# Reshaping an antibody against an HTH arsR-type protein

The target is a bacterial HTH arsR-type domain-containing protein, possibly just one domain of it: MIHKALSNKTRSDIMTWLKHPEDHFDEKPYLDQGLSFRTGICVGDIQAKSGLAQSVISSYLLTMQKAGLLESERIGKWTYYRRNEKQIKAFADYVQHQL

The starting antibody Fv, numbered sequentially along each chain: VH: QVQLQESGAELVRPGASVKLSCKASGYDLIYQRFNWVKQRPGQGLEWIGNISLYKGEINYNQKFKDKATLTVDKSSNTAYIQLSSPTSEDSAVYYCTRIYAMRFYWGQGTTLTVSA VL: DIQLTQSPALMSASPGEKVTMTCSASSSVQFFYWYQQKPRSSPKPWIYLADELLSGVPARFSGSGSGTSYSLTISSMEAEDAATYYCQQYSGGLMTFGGGTKLELK

Computed backbone of the complex, before any changes:
């Protein structure tokens, strides 16, 4: 599941963007709404940065969430995605200690 | 839960500086933005300005730019409004309000009376 | 600054009547809100994001609109609905209120 979710360049790019969102997105609109980058990045901003169709980005984000790489949260009419840091760390720890 | 605790009612003389407070608790305290709203008896709501707890960014309604000074204390999650040279026109209820997840949460209001 | 104009400033309705009040913005608004206020009380959040009712708000209330034109509707007036209603916009971190519509029971 994880290797398949990361086999696409755009999906890999999304993981990079969400790791350090301050380097890729503007936080002011989030803070103005009583959110932050800790909430995650909205689907619209991810789509805009990718330059791909909304349906393509939605499919990628769902695949990455099902693989355990992302978490989502719906607030108002918008959906926000962030890295599932607990799951990612657990996988990294397993690889380090078993290899 | 988002909660706002405002300072109590104040009675001041004209010209005496006054400072009202609003302490926040609940979600994501580090990133919150506090708004201050004035309402005179029998009148509507006026936005005074806001201040960001995170970066100290301040926005003022131009009408209040020379009247109000907004500050924050990160360590206590408290926002302040200081009113310079109060007159009877500054007698009002002052509300603090903040946005969380696109919803506004309001304090109970602090009544300021500037004695004539 | 985005200016909000509420209409009418004052209106009356009998029990059971449909009530509609409006709020016009001088330019397009990002986020829009309604408040109910009764005498000697703080404003109560009533509708957020133009059309989402706050918890405890009766289903007879609805909000609609986009851009520069917004409305609040009560499908069937009840005595407890007599209050002053304020519209509010929030765009780019800046807030503005309308002048209010006072709704009285006829």
């Amino acid at each position: 599941m994880i290797h398949k979710a990361l086999s696409n360049k755009t999906r890999s790019d999304i993981m990079t963007w969400l790791k350090h969102p301050e380097d890729h997105f503007d936080e002011k609109p989030y803070l103005d709404q009583g959110l932050s980058f800790r909430t995650g990045i909205c689907v619209g901003d991810i789509q805009a940065k990718s330059g791909l169709a909304q349906s393509v980005i939605s499919s990628y984000l769902l695949t990455m969430q099902k693989a355990g790489l992302l978490e989502s949260e719906r607030i108002g009419k918008w959906t926000y995605y962030r890295r599932n840091e607990k799951q990612i760390k657990a996988f990294a720890d397993y690889v380090q200690h078993q290899l | 839960q988002v909660q706002l605790q405002e300072s109590g009612a104040e009675l001041v003389r004209p010209g005496a500086s006054v400072k009202l407070s609003c302490k926040a608790s609940g979600y994501d305290l580090i990133y919150q933005r506090f708004n201050w709203v004035k309402q005179r008896p029998g009148q509507g709501l006026e936005w005074i300005g806001n201040i960001s707890l995170y970066k100290g960014e301040i926005n003022y309604n131009q009408k209040f730019k020379d009247k109000a000074t907004l500050t924050v204390d990160k360590s206590s999650n408290t926002a302040y409004i200081q009113l310079s040279s109060p007159t009877s026109e500054d007698s009002a209820v002052y509300y603090c309000t903040r946005i969380y997840a696109m919803r506004f949460y309001w304090g109970q209001g602090t009544t300021l009376t500037v004695s004539a | 600054d985005i200016q909000l104009t509420q209409s009418p400033a004052l209106m009356s309705a009998s029990p059971g009547e449909k009530v509609t009040m409006t709020c016009s913005a001088s330019s397009s608004v990002q986020f829009f809100y309604w408040y109910q206020q009764k005498p000697r009380s703080s404003p109560k959040p009533w509708i957020y994001l133009a059309d989402e009712l706050l918890s405890g708000v009766p289903a007879r209330f609805s909000g609609s609109g986009s851009g520069t034109s917004y409305s609040l509707t009560i499908s069937s007036m009840e005595a407890e609905d007599a209050a002053t209603y304020y519209c509010q916009q929030y765009s780019g971190g800046l807030m503005t209120f309308g002048g209010g519509t006072k709704l009285e029971l006829k």

All structures and binding outcomes here are computed predictions, with no measurements behind them.

## Round 1: Heavy-chain Tyr100Thr

Heavy-chain Tyr100Thr is predicted to diminish binding, so the starting design remains the current lead. The tyrosine, in CDR-H3, only grazes target Gln33 and Gly34, yet with threonine the model cannot place the antibody reliably. Such light contact doesn't explain the result; perhaps the ring supports the loop's shape.

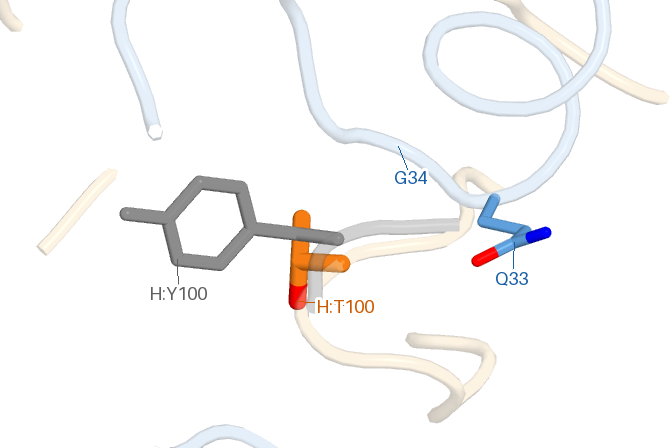
Heavy-chain Tyr100Thr, laid onto the earlier pose near target Gln33 and Gly34, with the old side chain gray, the new one orange and target residues blue. The close-ups each come from a single predicted structure, whose polar contacts are dashed; the discussion ignores those that don't recur across predictions.

## Round 2: Heavy-chain Met102Thr / light-chain Phe31His

With heavy-chain Met102Thr and light-chain Phe31His, the antibody is far less likely to bind, by the model. Both original side chains rest against target Gln33 and Trp78, and the methionine's backbone hydrogen-bonds to that of Gln33. The variant has no dependable pose. Smaller, more polar residues probably cover this patch poorly, though neither change can be blamed alone.

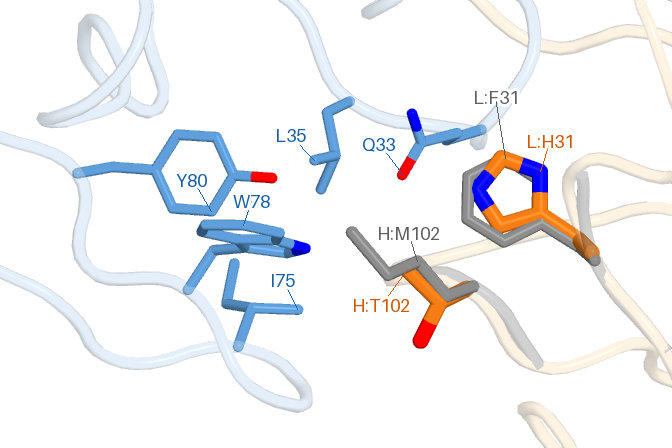
Heavy-chain Met102Thr and light-chain Phe31His near target Gln33, Trp78 and Tyr80.

## Round 3: Light-chain Glu52Met

Light-chain Glu52Met is predicted to boost binding and becomes the current lead. The CDR-L2 glutamate has no lasting contact with the target, whereas methionine lies against target Gly76 and Lys77. Light-chain Leu49 now reaches Gly76 too. A flexible, nonpolar side chain plausibly suits the exposed glycine backbone and the hydrocarbon stem of the lysine.

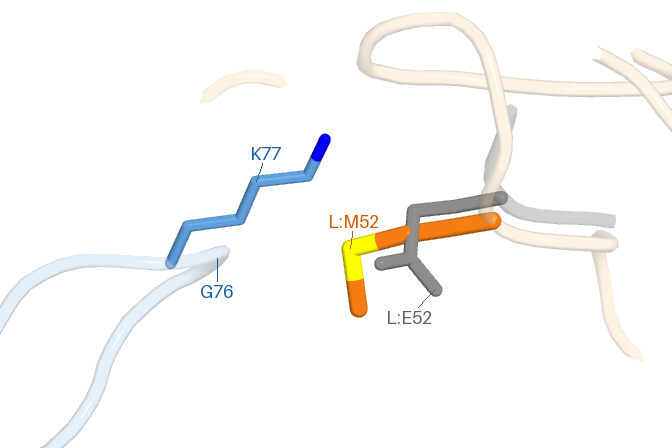
Light-chain Glu52Met beside target Gly76 and Lys77.

## Round 4: Heavy-chain Met102Leu / light-chain Gly93Pro

The pairing of heavy-chain Met102Leu with light-chain Gly93Pro is superior by the score, and both are carried forward. Leucine keeps the backbone hydrogen bond to target Gln33 and the packing against Gln33 and Trp78, but gives up Tyr80. Heavy-chain Tyr31 also lets go of target Ser36.

In CDR-L3, proline sits against target Asp32, which glycine only brushed, and its ring may stiffen the loop. Either change could account for the gain.

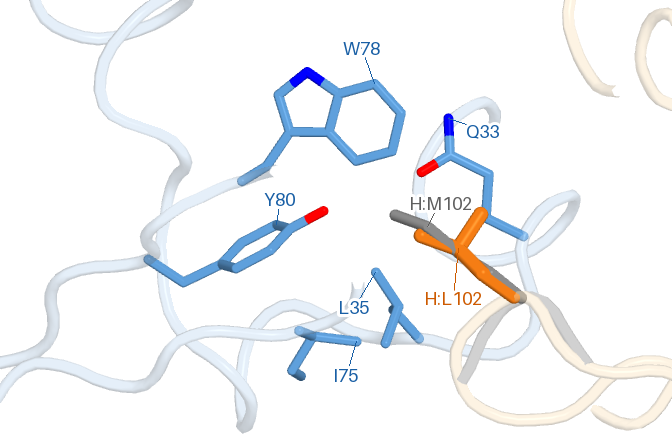
Heavy-chain Met102Leu near target Gln33, Trp78 and Tyr80.

## Round 5: Heavy-chain Tyr100Phe/Leu102Ser

Heavy-chain Tyr100Phe/Leu102Ser is predicted to diminish binding sharply, and both changes are dropped. No reliable pose emerges. Phenylalanine removes only a hydroxyl from a residue with little target contact, while serine removes most of the hydrophobic bulk facing target Gln33 and Trp78. That makes serine the likelier cause, although this round cannot separate them.

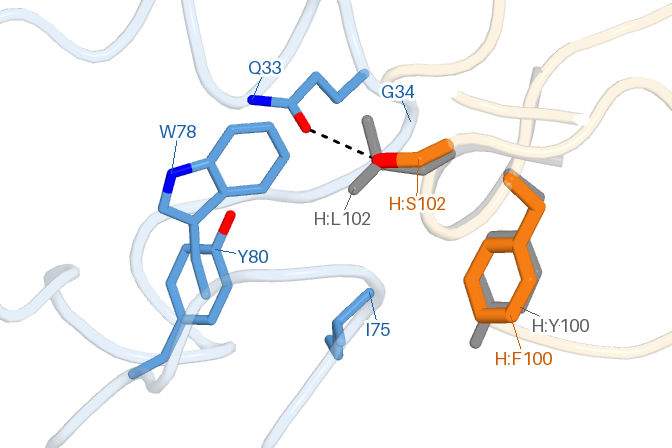
Heavy-chain Tyr100Phe/Leu102Ser near target Gln33, Gly34 and Trp78.

## Round 6: Heavy-chain Glu57Ile

Heavy-chain Glu57Ile is inferior by the score and is not kept. The CDR-H2 glutamate forms a salt bridge with target Lys28, while isoleucine finds no stable contact. The change does relieve like-charge encounters, between Glu57 and target Asp32 and between heavy-chain Arg33 and target Lys28, but the salt bridge appears to be worth more.

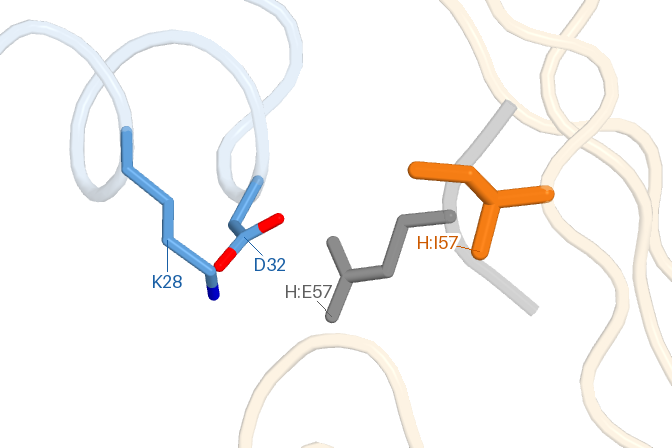
Heavy-chain Glu57Ile near target Lys28 and Asp32.

## Round 7: Light-chain Tyr90Trp

Light-chain Tyr90Trp leaves predicted binding about the same, so tyrosine stays. Both residues hydrogen-bond to the backbone of target Asp32, though tryptophan loses the packing against it. An aromatic ring carrying a hydrogen-bond donor may be what this CDR-L3 position needs, and both provide one.

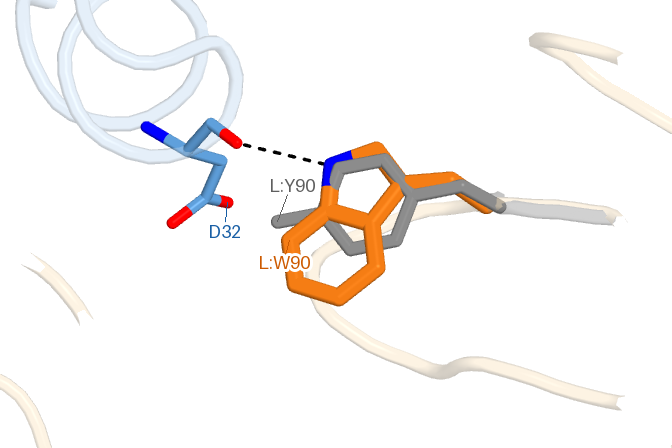
Light-chain Tyr90Trp beside target Asp32.

## Round 8: Heavy-chain Tyr100Phe / light-chain Asp51Gly

Combining heavy-chain Tyr100Phe with light-chain Asp51Gly makes the antibody less likely to bind, by the model, and the current lead stands. Phenylalanine skims target Gln33 and Gly34 just as tyrosine does. Glycine, however, forfeits the salt bridge to target Lys77.

Its light-chain neighbours loosen too: Leu49 loses its packing on target Gly76 and its backbone hydrogen bond to Lys77, and Met52 slips off Lys77. This suggests that the aspartate anchors CDR-L2, though a cost from phenylalanine cannot be excluded.

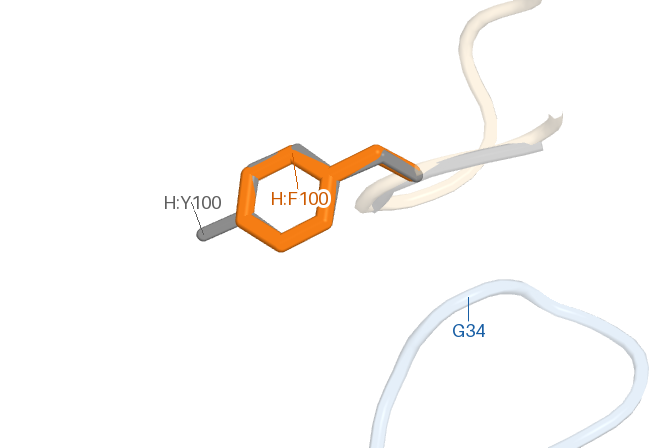
Heavy-chain Tyr100Phe beside target Gly34.

## Round 9: Heavy-chain Ile30Thr/Tyr31Thr

By the score, heavy-chain Ile30Thr/Tyr31Thr is inferior, and neither change is retained. In CDR-H1, Thr30 gains a hydrogen bond to target Arg38 where isoleucine had no firm contact, and Thr31 still touches target Leu31. These contacts don't explain the decline. Possibly threonine covers the leucine less fully than an aromatic ring does.

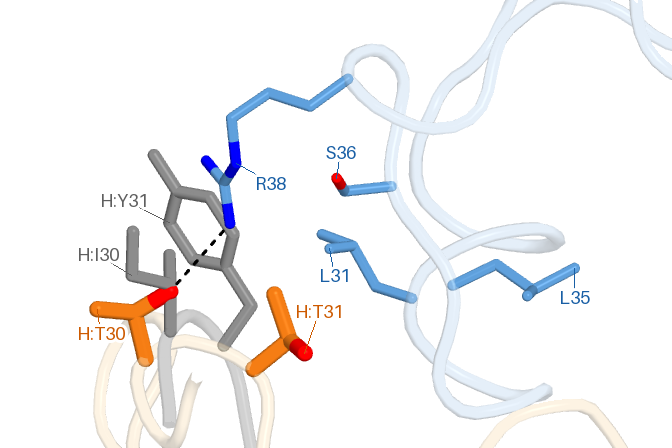
Heavy-chain Ile30Thr/Tyr31Thr near target Leu31 and Arg38.

## Round 10: Light-chain Leu49Tyr

Light-chain Leu49Tyr is predicted to diminish binding, so leucine remains. Leucine lies against target Gly76 and Trp78 and makes a backbone hydrogen bond to Lys77. Tyrosine keeps all this and adds packing on Lys77, while heavy-chain Ala101 gains a backbone hydrogen bond to target Gln33. The contacts offer no reason for the loss, a reminder that touching more need not mean fitting better.

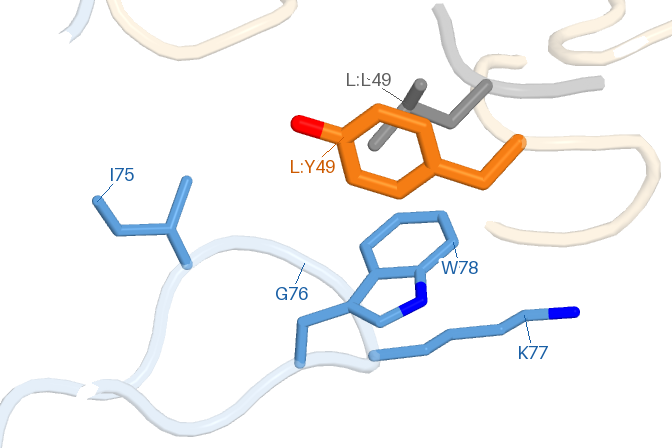
Light-chain Leu49Tyr beside target Gly76, Lys77 and Trp78.

## Round 11: Heavy-chain Glu57Val

With heavy-chain Glu57Val, the design is less likely to bind, by the model, and glutamate stays. Like isoleucine, valine loses the salt bridge to target Lys28 and offers no contact in return. Heavy-chain Arg33 again escapes its closeness to that lysine. Together, these branched hydrophobic replacements suggest that the position benefits from a negative charge.

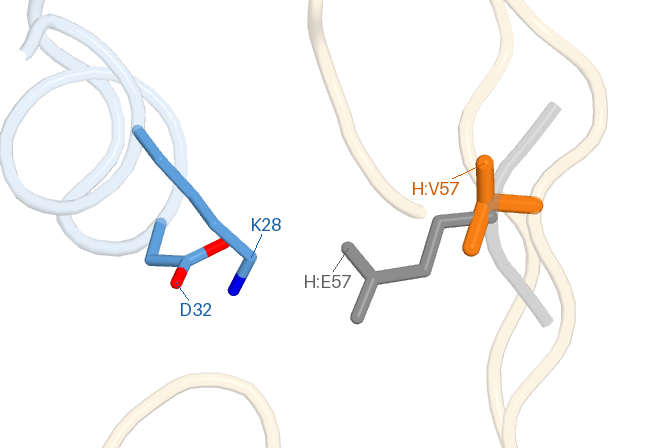
Heavy-chain Glu57Val near target Lys28 and Asp32.

## Round 12: Heavy-chain Tyr31Phe/Arg33Ile

Heavy-chain Tyr31Phe/Arg33Ile comes out inferior by the score and is set aside. Phenylalanine holds on to target Leu31 and extends to Ser36 and Arg38. Isoleucine replaces the salt bridge to target Asp32 with simple packing, while removing the positive charge near target Lys28. Setting a greasy side chain against the carboxylate may be the cost, but the changes are not tested separately.

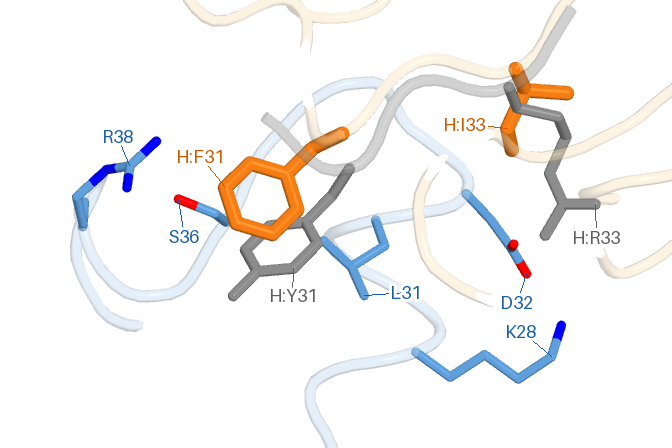
Heavy-chain Tyr31Phe/Arg33Ile near target Lys28, Leu31, Asp32, Ser36 and Arg38.

## Round 13: Heavy-chain Arg33Tyr

Heavy-chain Arg33Tyr is about level by the score, and the current lead keeps arginine. Tyrosine gives up the salt bridge but hydrogen-bonds to both target Lys28 and Asp32, and leans on Asp32 as well. Its hydroxyl can donate and accept, with no charge to repel the lysine. The position therefore seems to need a polar partner for Asp32, charged or not.

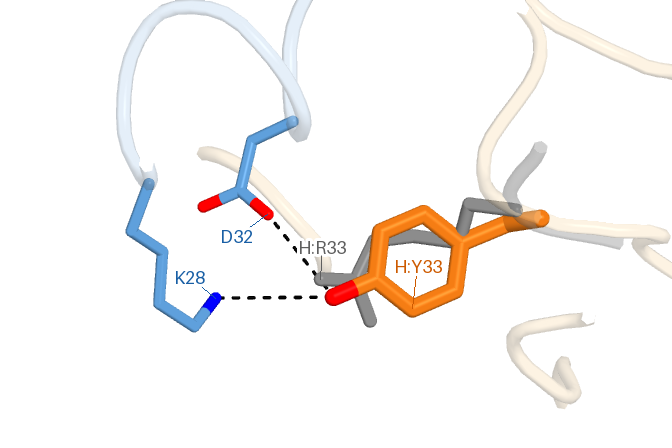
Heavy-chain Arg33Tyr beside target Lys28 and Asp32.

## Round 14: Heavy-chain Ile99Met

After heavy-chain Ile99Met, the antibody is much less likely to bind, by the model, so isoleucine stays. Either residue packs against target Gln33, but with methionine, heavy-chain Leu102 loses its backbone hydrogen bond to Gln33. New packing, of Leu102 on target Ile75 and heavy-chain Tyr31 on target Ser36, does not compensate. Isoleucine's branch close to the backbone may help hold CDR-H3 in position.

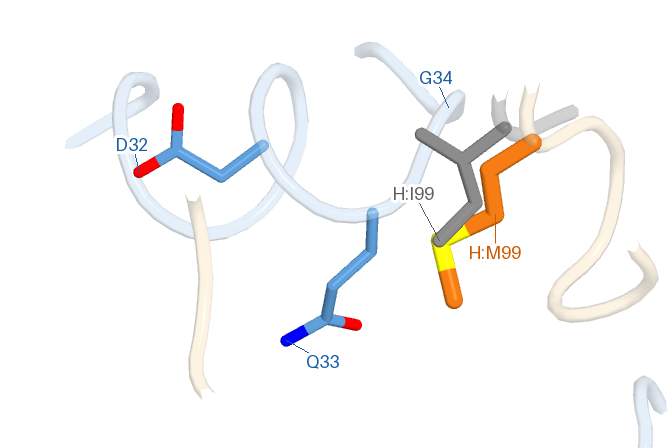
Heavy-chain Ile99Met near target Asp32, Gln33 and Gly34.

## Round 15: Heavy-chain Tyr100Pro / light-chain Phe31Trp

Heavy-chain Tyr100Pro together with light-chain Phe31Trp is far inferior by the score, and both are discarded. The antibody docks differently. Tryptophan leaves phenylalanine's site on target Gln33 and Trp78 for Leu31, Gly34, Leu35 and Ser36, hydrogen-bonding to the Leu31 backbone. Proline is left just brushing target Glu27. A kinked CDR-H3, an oversized ring or both could have upset the original fit.

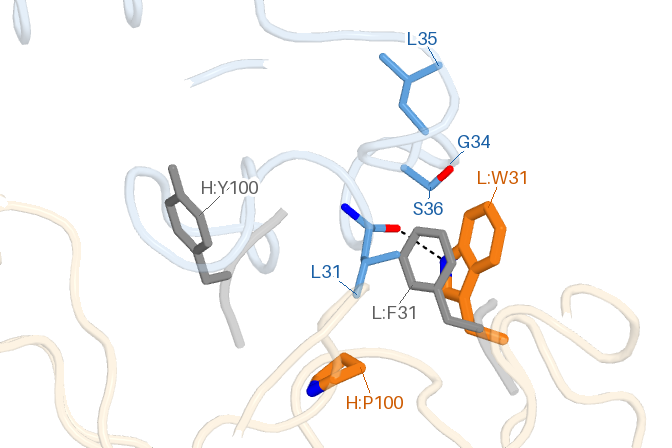
Heavy-chain Tyr100Pro and light-chain Phe31Trp, with the old binder laid onto the new pose near target Leu31, Gly34, Leu35 and Ser36.

## Round 16: Heavy-chain Ala101Lys

Heavy-chain Ala101Lys makes the design more likely to bind, by the model, and gives a new current lead. Alanine contributes only a backbone hydrogen bond to target Gly34. Lysine preserves it, lays its hydrocarbon stem against target Leu35 and Ile75, and forms a salt bridge with Glu73. Its greasy stem and charged tip appear well matched to a hydrophobic patch with an acid beside it.

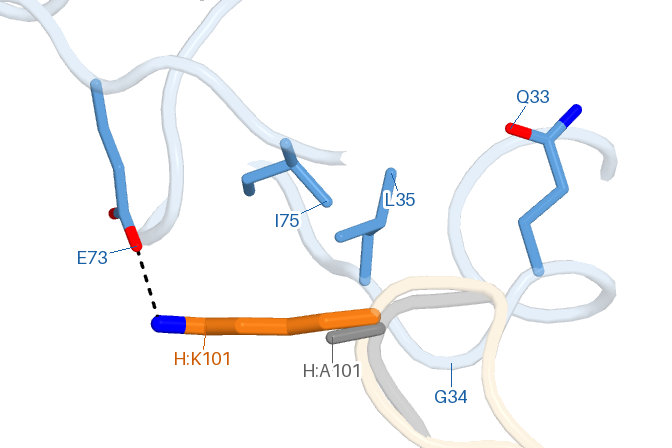
Heavy-chain Ala101Lys near target Gly34, Leu35, Glu73 and Ile75.

## Round 17: Heavy-chain Ile99Leu/Leu102Gly

A steep drop in binding is predicted for heavy-chain Ile99Leu/Leu102Gly, which is not adopted. Leu99 touches target Gly34 as well as Gln33. Gly102 keeps the backbone hydrogen bond to Gln33 but has no side chain to cover Gln33 and Trp78. Light-chain Phe31 also loses Trp78, and heavy-chain Glu57 loses its salt bridge to target Lys28. The emptied space is a plausible cause, though losing isoleucine's shape may contribute too.

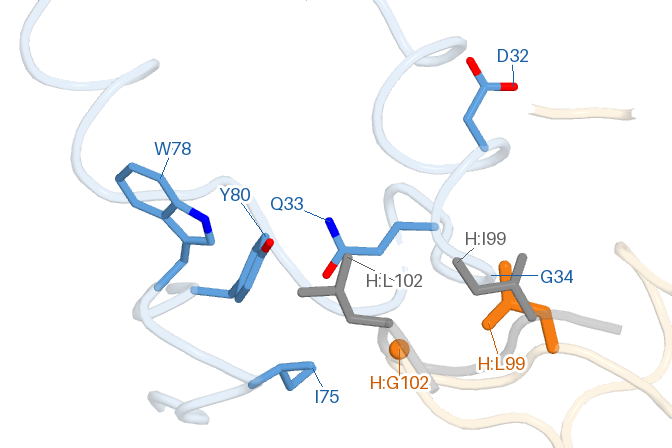
Heavy-chain Ile99Leu/Leu102Gly near target Gln33, Gly34 and Trp78.

## The final design

The best design overall comes from round 16 and carries heavy-chain Ala101Lys/Met102Leu and light-chain Glu52Met/Gly93Pro. It is far superior to the start by the score, and its interface is modelled with confidence.

Its sequence is: VH: QVQLQESGAELVRPGASVKLSCKASGYDLIYQRFNWVKQRPGQGLEWIGNISLYKGEINYNQKFKDKATLTVDKSSNTAYIQLSSPTSEDSAVYYCTRIYKLRFYWGQGTTLTVSA VL: DIQLTQSPALMSASPGEKVTMTCSASSSVQFFYWYQQKPRSSPKPWIYLADMLLSGVPARFSGSGSGTSYSLTISSMEAEDAATYYCQQYSGPLMTFGGGTKLELK

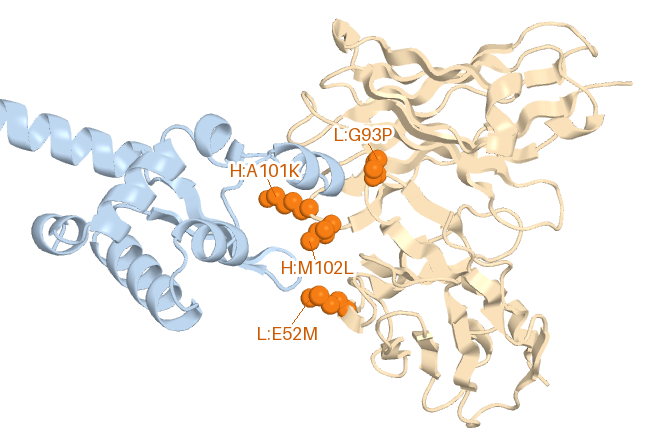
The whole final complex, with the target pale blue, the binder pale orange and the side chains that differ from the start as orange spheres.

## What this target wants from a binder

The predictions favor a CDR-H3 that pairs its backbone with target Gln33 and Gly34. On the heavy chain, that goes with isoleucine at 99, tyrosine at 100, a long positive side chain at 101 reaching target Glu73, and leucine or methionine at 102. Light-chain Phe31 helps cover target Gln33 and Trp78.

Around target Lys28 and Asp32, they favor an acid at heavy-chain 57, arginine or tyrosine at heavy-chain 33, and an aromatic hydrogen-bond donor at light-chain 90, with Pro93 alongside. Heavy-chain Tyr31 and Tyr54 cover target Leu31. At target Gly76 and Lys77, the preferred light-chain arrangement is acidic Asp51 flanked by nonpolar Leu49 and Met52.

The predictions argue against trading salt bridges for side chains with no polar group, replacing heavy-chain Ile99 or enlarging light-chain Leu49. Small residues at heavy-chain 102 and substitutes for light-chain Phe31 also look risky, though those appear only in paired changes.